The starting design is a nanobody that lies across a helix of its target, a DUF469 domain-containing protein from the Telluria group, and pairs its CDR3 loop with a neighboring strand. All structures and outcomes here are computed predictions, untested by experiment.

Target sequence: MSRSHHRANRRQRKKMHLGEFQELGFMVDAKLAAGQDEAQRDSLLYRFLLEAIEANGLAFGGGMNSDFSGFVVSDKAYGKVEERHRELVRAWLEGQDALQQVQVGELRDAWYGWG

Starting nanobody: QVQLQESGGGLVQAGGSLRLSCAASGGTFSSPLLAWFRQAPGKAREFAAGIGWSGSSTDYEDSVKGRFTISRDNAKNTMYLQMNSLKPEDTAVYYCAAVDSVGDGSGGFGIYKIYWGKGTQVTVSS

Predicted complex (target, then binder):
């Protein structure tokens, strides 16, 4: 049967993170307000990780140079990142006086969707 | 993995002082972010004080400014919290925290993880 050659079976889908095993994520970007120093940025990162990320079963990574920029994914293999997670993270970031120009990207594939 | 152990908690009368220590094992305090959090009964864990790698940049929750002083000694892998003029509302479990980036080395991205100590109880009686 030739149709099996263009669709991965369940084991292949799990190994390659396809179909029901797809993992989604989204980008975040925000600017530190003027007058914030390194320690204040660092304490903000701690609070973000605790209150918005880990509390919601998420993980955050990327660069934290002078601004908040990076990506959000599930903290579990094959966990679900959904629109509600984007909304929770956006609300947390927008609630911070220390942050400006908050941007929260669309859901995209965490394994294949960054390039 | 970094392991963190708090010490120096206890019972103290209002107006008193305590000094908390956070000792690292299985790693060093060369990680870039160190902080103290606290959790009062029935409340969420909240930031109390943070210190940058060099020890010169610090940040404090408003309710502890002027009373608490965070410091670090990188040669001893230890962070400290000097708590003066303690009040009953300072009663909480105090946690040492470190943030580090964990990556697999192949994707160019790391994931930030918070490592927590087990906590040390501070009780301030009136």
């Amino acid at each position: 049967m030739s149709r099996s050659h263009h669709r991965a079976n369940r084991r292949q889908r799990k190994k390659m993170h396809l179909g029901e095993f797809q993992e989604l994520g989204f980008m975040v970007d925000a600017k530190l307000a003027a007058g914030q120093d390194e320690a204040q940025r660092d304490s903000l990162l701690y609070r973000f990780l605790l209150e918005a990320i880990e509390a919601n079963g998420l993980a955050f990574g990327g660069g934290m140079n002078s601004d908040f920029s990076g990506f959000v994914v599930s903290d579990k293999a094959y966990g679900k990142v959904e629109e509600r997670h984007r909304e929770l993270v956006r609300a947390w970031l927008e609630g911070q006086d220390a942050l400006q120009q908050v941007q929260v990207g669309e859901l995209r594939d965490a394994w294949y969707g960054w390039g | 993995q970094v392991q963190l152990q708090e010490s120096g908690g206890g019972l103290v009368q209002a107006g008193g002082s305590l000094r908390l220590s956070c000792a690292a094992s299985g790693g060093t305090f060369s990680s870039p972010l160190l902080a103290w959090f606290r959790q009062a009964p029935g409340k969420a864990r909240e930031f109390a004080a943070g210190i940058g790698w060099s020890g010169s940049s610090t940040d404090y929750e408003d309710s502890v400014k002027g009373r608490f002083t965070i410091s670090r000694d990188n040669a001893k892998n230890t962070m400290y919290l000097q708590m003066n003029s303690l009040k009953p509302e300072d009663t909480a479990v105090y946690y040492c925290a470190a943030v580090d980036s964990v990556g697999d080395g192949s994707g160019g991205f790391g994931i930030y993880k918070i490592y927590w100590g087990k906590g040390t109880q501070v009780t301030v009686s009136s």

Residues are numbered sequentially along each chain. The binder's Leu33, Ala35, Phe37, Val99, Ile114 and Trp116 cover a helical patch formed by target Tyr46, Leu49 and Leu50. CDR2 meets the start of that helix, while the binder's Gly110 and Tyr112 make backbone hydrogen bonds to target Gly62 and Phe60. This is the first working design.

Does the Leu33Phe+Thr58Ala mutant hold the target more tightly? Seemingly not; its predicted grip loosens. In CDR1, Phe33 keeps leucine's contacts with target Asp42 and Tyr46 and adds Ala39 and Ser43, but the binder's Leu34 and Ser57 lose hydrogen bonds. CDR2 position 58 only grazes target Ala39 either way. The ring may crowd its neighbors, though neither swap is tested alone.

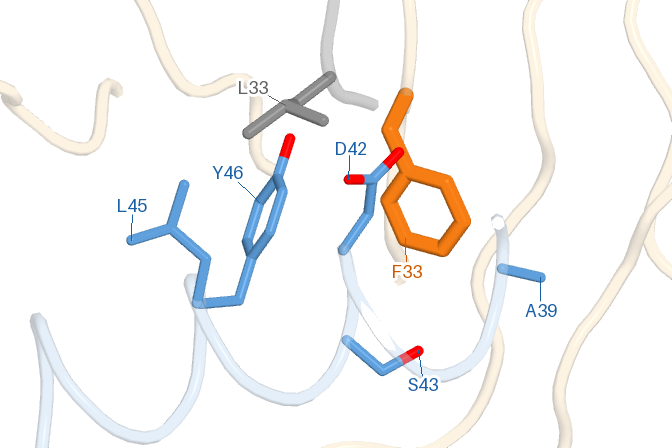
Leu33Phe near target Asp42 and Tyr46, with the old side chain gray, the new one orange and target residues blue. Throughout, dashed lines are the polar contacts of just the one model drawn; the text follows the consensus of the predictions, so the two can differ.

If we introduce Asp59Arg, should we expect improvement? No, expect a steep decline. Asp59 in CDR2 rests against target Ala39, Gln40 and Ser43 and hydrogen-bonds to that serine. The mutant cannot be placed reliably, so its contacts are unknown. A long, positive side chain plausibly fits badly where a short hydrogen-bond acceptor sits.

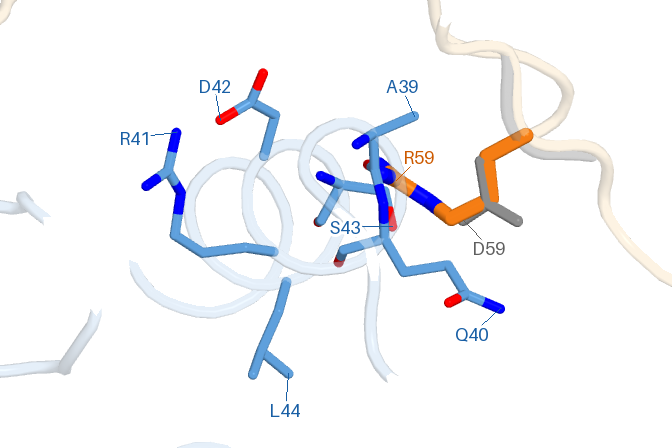
Asp59Arg laid onto the earlier pose, beside target Ala39, Gln40 and Ser43.

Is the Ile111Trp mutant's binding stronger or weaker? Weaker, by prediction. Ile111 in CDR3 touches target Ala59, Phe60 and Phe71. Tryptophan also reaches target Gly61 and Val73, but the binder's Ala97 stops packing against target Tyr46. The extra bulk may disturb the fit on the helix.

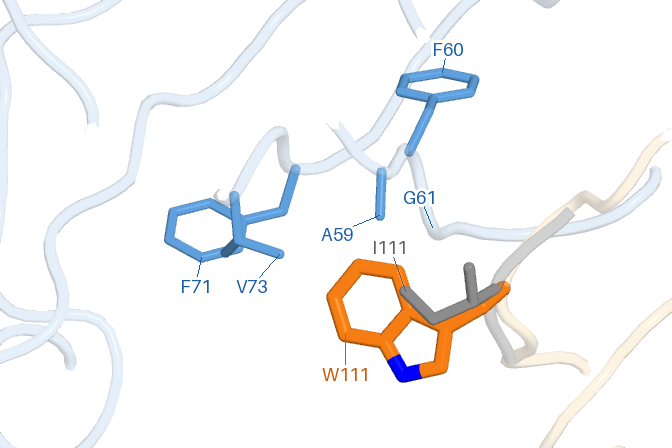
Ile111Trp among target Ala59, Phe60, Phe71 and Val73.

Assume Gly110Ala is introduced. Is binding predicted to drop? No, it is predicted to rise. This CDR3 position gives up its backbone hydrogen bond to target Gly62, and alanine only brushes target Gly61 and Phe71. The contacts do not explain the gain, though alanine may stiffen the loop. The swap joins the working design.

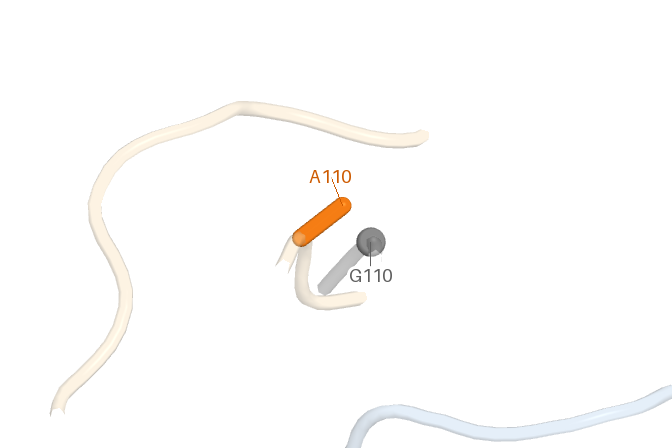
Gly110Ala, with no target residue near enough to draw.

What is the likely effect of Leu33Arg+Ile114Leu? A predicted gain in binding. Arg33 still lies against target Asp42 and Tyr46, and although the backbone bond to the tyrosine drops out, its positive charge forms a salt bridge with the aspartate. In CDR3, Leu114 keeps isoleucine's contacts with target Leu49, Leu50 and Glu54 and adds Tyr46. The binder's Ser57 also gains a hydrogen bond to target Asp37. Either swap could be responsible, and both are carried forward.

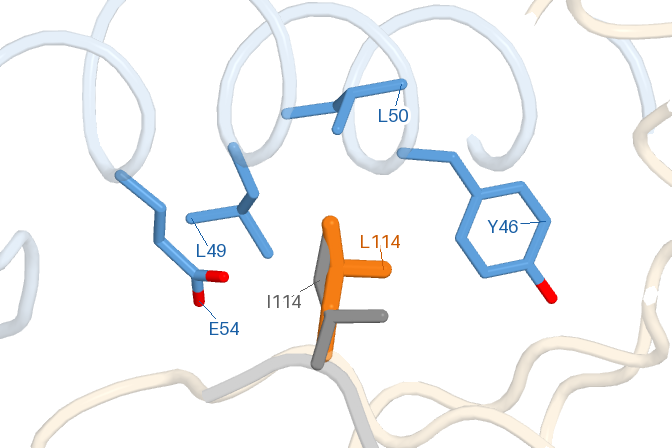
Ile114Leu beside target Tyr46, Leu49, Leu50 and Glu54.

True or false: Gly105Glu weakens binding? False; predicted binding barely shifts. Neither residue at this CDR3 position makes lasting contact with the target, so the charge presumably finds no partner. The working design keeps glycine.

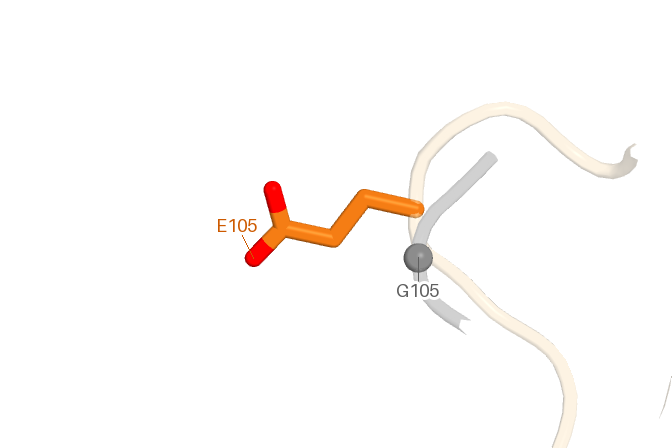
Gly105Glu, with no target residue in drawing range.

Does Ser57Trp+Phe109Gln+Tyr112Phe tighten the hold? Seemingly not; the modelled grip loosens greatly. Trp57 trades serine's hydrogen bonds to target Asp37 and Ala39 for packing against those residues and Glu38. In CDR3, Gln109 still meets target Phe71, and Phe112 keeps tyrosine's contacts. The binder's Ser106 picks up target Glu23 and Val73. The lost CDR2 bonds are a plausible cause, but the three swaps cannot be separated.

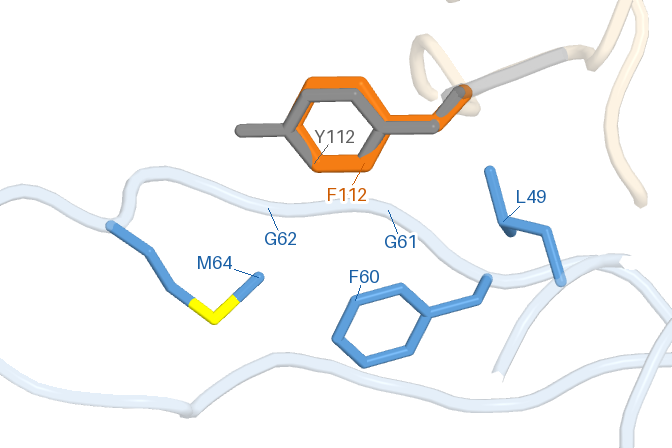
Tyr112Phe beside target Leu49, Phe60 and Met64.

Should we expect Pro32Leu to improve the binder? No, expect a large decline. Neither residue steadily touches the target, yet the binder's Leu114 loses contact with target Tyr46. Proline restricts the backbone, so it may hold CDR1 in a shape that supports the interface.

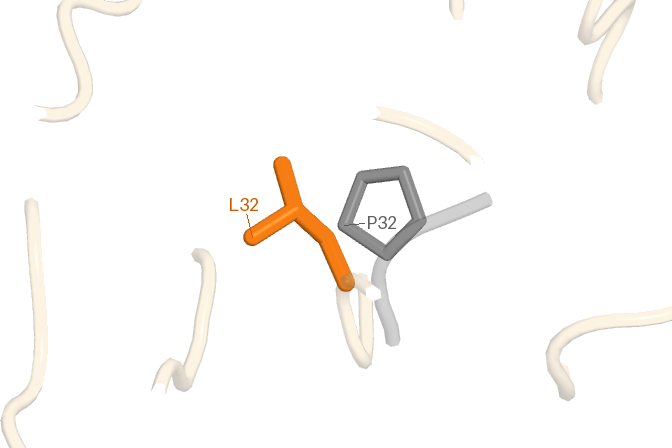
Pro32Leu, with no target residue close enough to show.

Which word fits the Tyr112Ile mutant's binding, stronger or weaker? Neither; it is predicted to be about equal. Isoleucine retains the backbone bond to target Phe60 and the packing against Leu49, Phe60 and Met64, exchanging Gly61 for Leu45. Some packing elsewhere shifts too. An aromatic ring appears dispensable here, but the working design stays as it is.

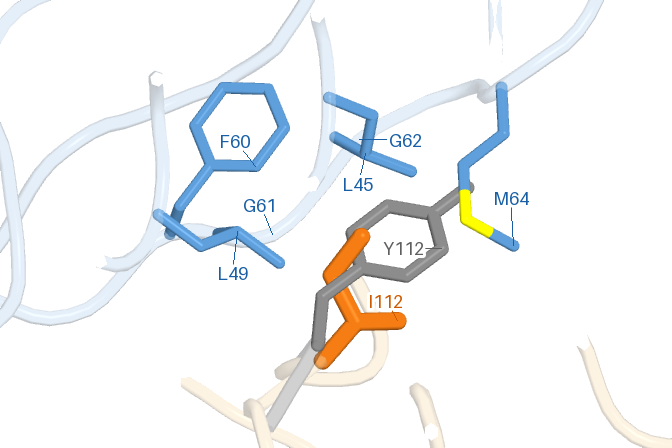
Tyr112Ile among target Leu45, Leu49, Phe60 and Met64.

Assume Arg33Met+Trp53Tyr+Ile111Leu is introduced. Is binding predicted to drop? No, it is predicted to stay level. Met33 loses the salt bridge but adds target Leu45. In CDR2, Tyr53 leans on target Glu38, to which tryptophan hydrogen-bonds. Leu111 extends from target Phe60 to Ala59, Phe71 and Val73, and the binder's Ser106 and Phe109 gain contacts. Added packing may offset lost polar bonds. None of these swaps is kept.

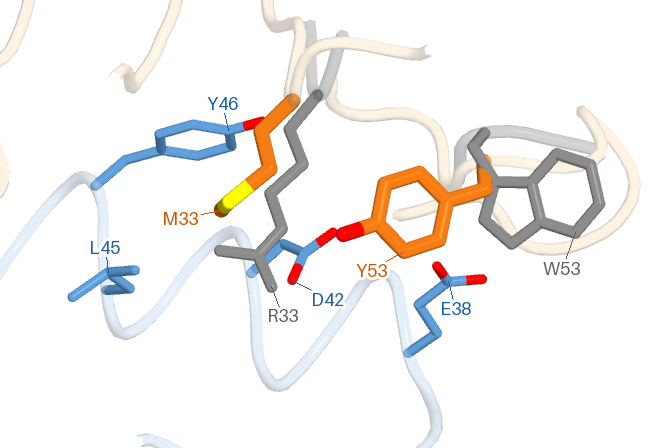
Arg33Met and Trp53Tyr with target Glu38, Asp42, Leu45 and Tyr46.

What is the likely effect of Trp53His+Thr58Val+Leu114Gln? A large predicted loss in binding. His53 keeps only the backbone bond to target Glu38, and position 58 remains peripheral. Gln114 retains target Leu49 but loses Tyr46, Leu50 and Glu54, including the hydrogen bond to that glutamate. A polar amide probably suits this greasy patch poorly, though the other swaps may contribute.

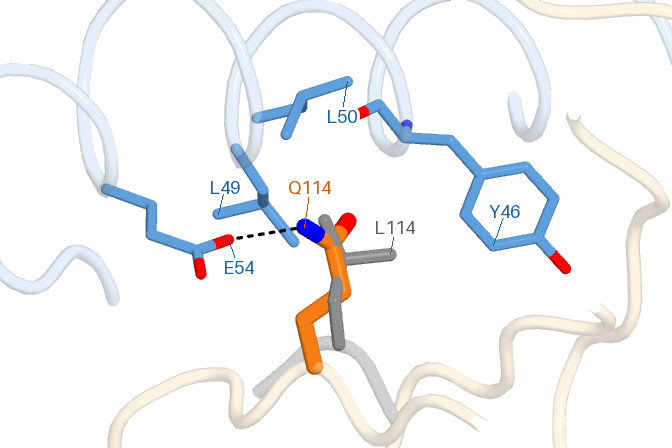
Leu114Gln beside target Tyr46, Leu49, Leu50 and Glu54.

True or false: Gly52Ile+Tyr112Phe makes a weaker binder? False; computed binding hardly moves. In CDR2, Ile52 settles against target Glu38 and Ala39, which glycine only skims, while the binder's Ser57 loses its bond to that alanine. Phe112 preserves the strand pairing and exchanges target Met64 for Leu45. These changes may be small or may cancel, and the working design is unchanged.

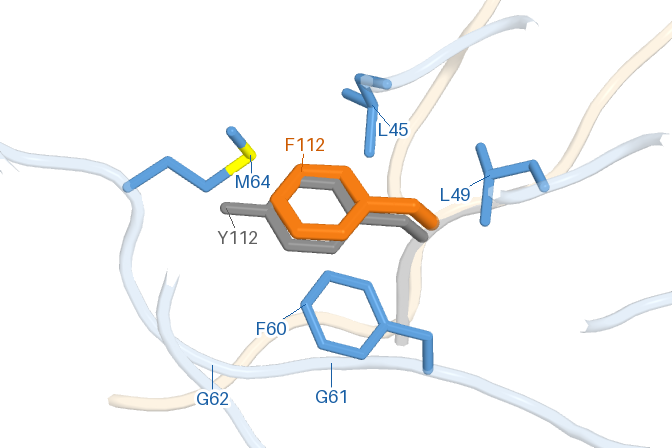
Tyr112Phe among target Leu45, Leu49, Phe60 and Gly61.

Does the Ala98Pro mutant hold on more tightly? Seemingly not; its predicted grip is far looser. Neither residue at the base of CDR3 has a stable target contact. The binder's Leu114 loses its backbone bond to target Glu54, although its Arg45, Phe109 and Trp116 gain contacts. Proline lacks an amide hydrogen and may distort the strand leading into the loop.

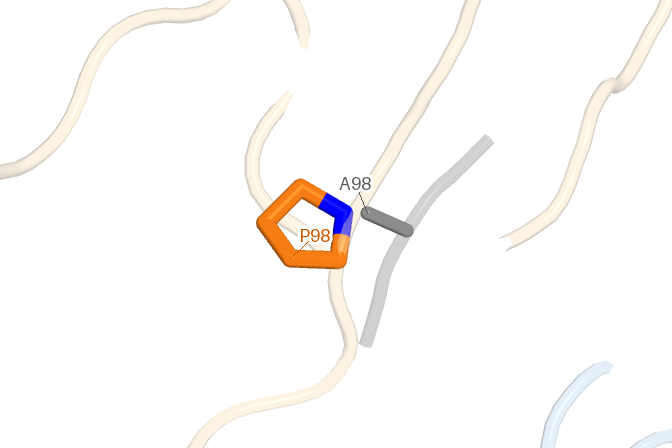
Ala98Pro, with no target residue near enough to appear.

If we introduce Gly52Ile+Asp100Glu+Tyr112Glu, should we expect improvement? Yes, improvement is expected. Ile52 again rests on target Glu38 and Ala39, while CDR3 position 100 has no steady partner before or after. Glu112 sheds much of tyrosine's packing but keeps target Leu49 and the backbone bond to Phe60. The binder's Ser106 now hydrogen-bonds to target Glu23 and touches Val73, although it also does so in mutants that bring no gain. No single swap can take the credit, and all three enter the working design.

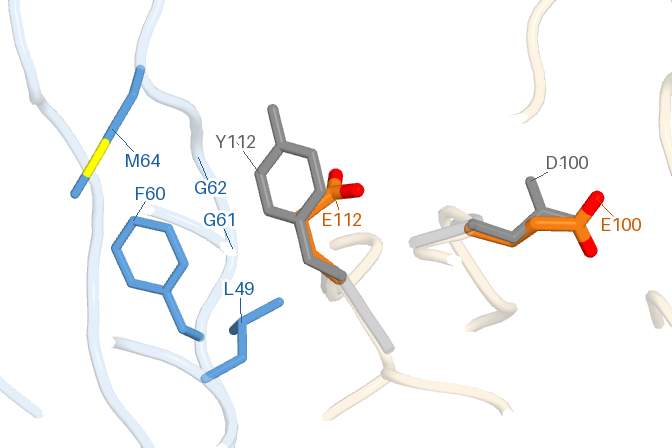
Tyr112Glu and Asp100Glu, shown with target Leu49, Phe60 and Met64.

Is binding stronger or weaker with Ser106Asp+Glu112Phe? Weaker, as modelled. Asp106 in CDR3 loses serine's contacts with target Glu23 and Val73, perhaps because the two acids repel. Phe112 restores packing against target Phe60, Gly61 and Met64, and the binder's Ala110 gains a backbone bond, but its Ser57 and Phe109 lose hold of target Ala39 and Trp114, respectively. Either swap may be at fault, and neither is kept.

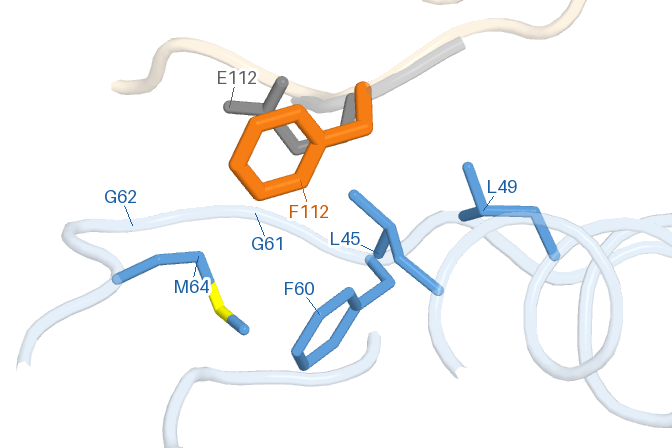
Glu112Phe beside target Leu49, Phe60, Gly61 and Met64.

Assume Ser57Gln+Ile111Thr+Lys113Gly is introduced. Is binding predicted to drop? Yes, and sharply. Beforehand, the binder's Ser57 bonds to target Asp37 and Ala39, its Ile111 covers target Ala59 and Phe60, and its Lys113 in CDR3 just reaches target Glu54. The mutant's placement is too uncertain to give new contacts. Lost hydrogen bonds, poorer hydrophobic packing and a floppier loop are all possible causes.

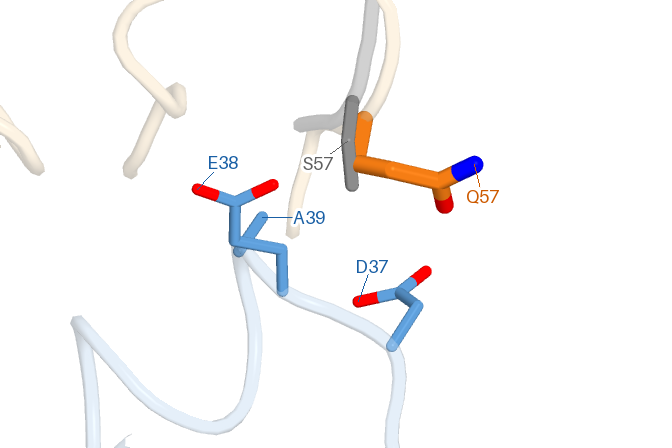
Ser57Gln laid onto the earlier pose, near target Asp37, Glu38 and Ala39.

The best design overall carries Leu33Arg+Gly52Ile+Asp100Glu+Gly110Ala+Tyr112Glu+Ile114Leu. It is predicted to be far better than the start, and its interface is modelled with confidence.

Final sequence: QVQLQESGGGLVQAGGSLRLSCAASGGTFSSPRLAWFRQAPGKAREFAAGIIWSGSSTDYEDSVKGRFTISRDNAKNTMYLQMNSLKPEDTAVYYCAAVESVGDGSGGFAIEKLYWGKGTQVTVSS

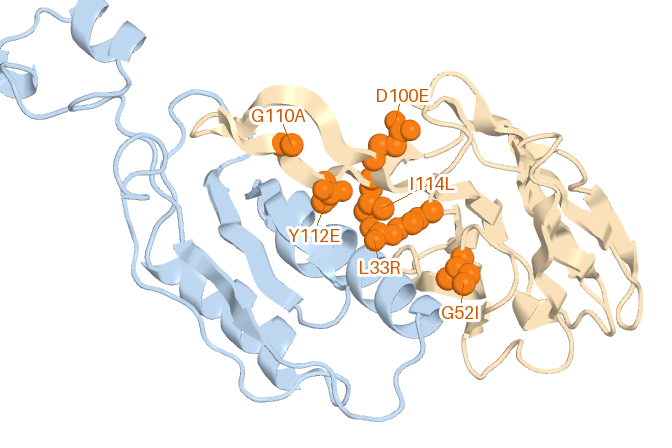
The final complex, with the target pale blue, the binder pale orange and changed side chains as orange spheres.

The predictions favor a binder that covers target Tyr46, Leu49 and Leu50 with hydrophobic side chains, here Ala35, Phe37, Val99, Leu114 and Trp116. Toward the start of that helix they favor polar partners: arginine at binder position 33 for target Asp42, serine at 57 for target Asp37 and Ala39, and aspartate at 59 for target Ser43, with the binder's Ile52 packed alongside. In CDR3 they favor serine at 106, alanine at 110 and a medium-sized aliphatic residue at 111. Binder position 112 accepts varied side chains, all of which keep its backbone paired with target Phe60. Of the retained swaps, only Gly110Ala is shown to help by itself.

The predictions argue against arginine at binder position 59, tryptophan at 111, replacing Pro32 with leucine and putting proline at 98. Less certainly, because these swaps come with others, they disfavor phenylalanine at 33, larger residues at 57, an acid at 106 and polar side chains at 111 or 114.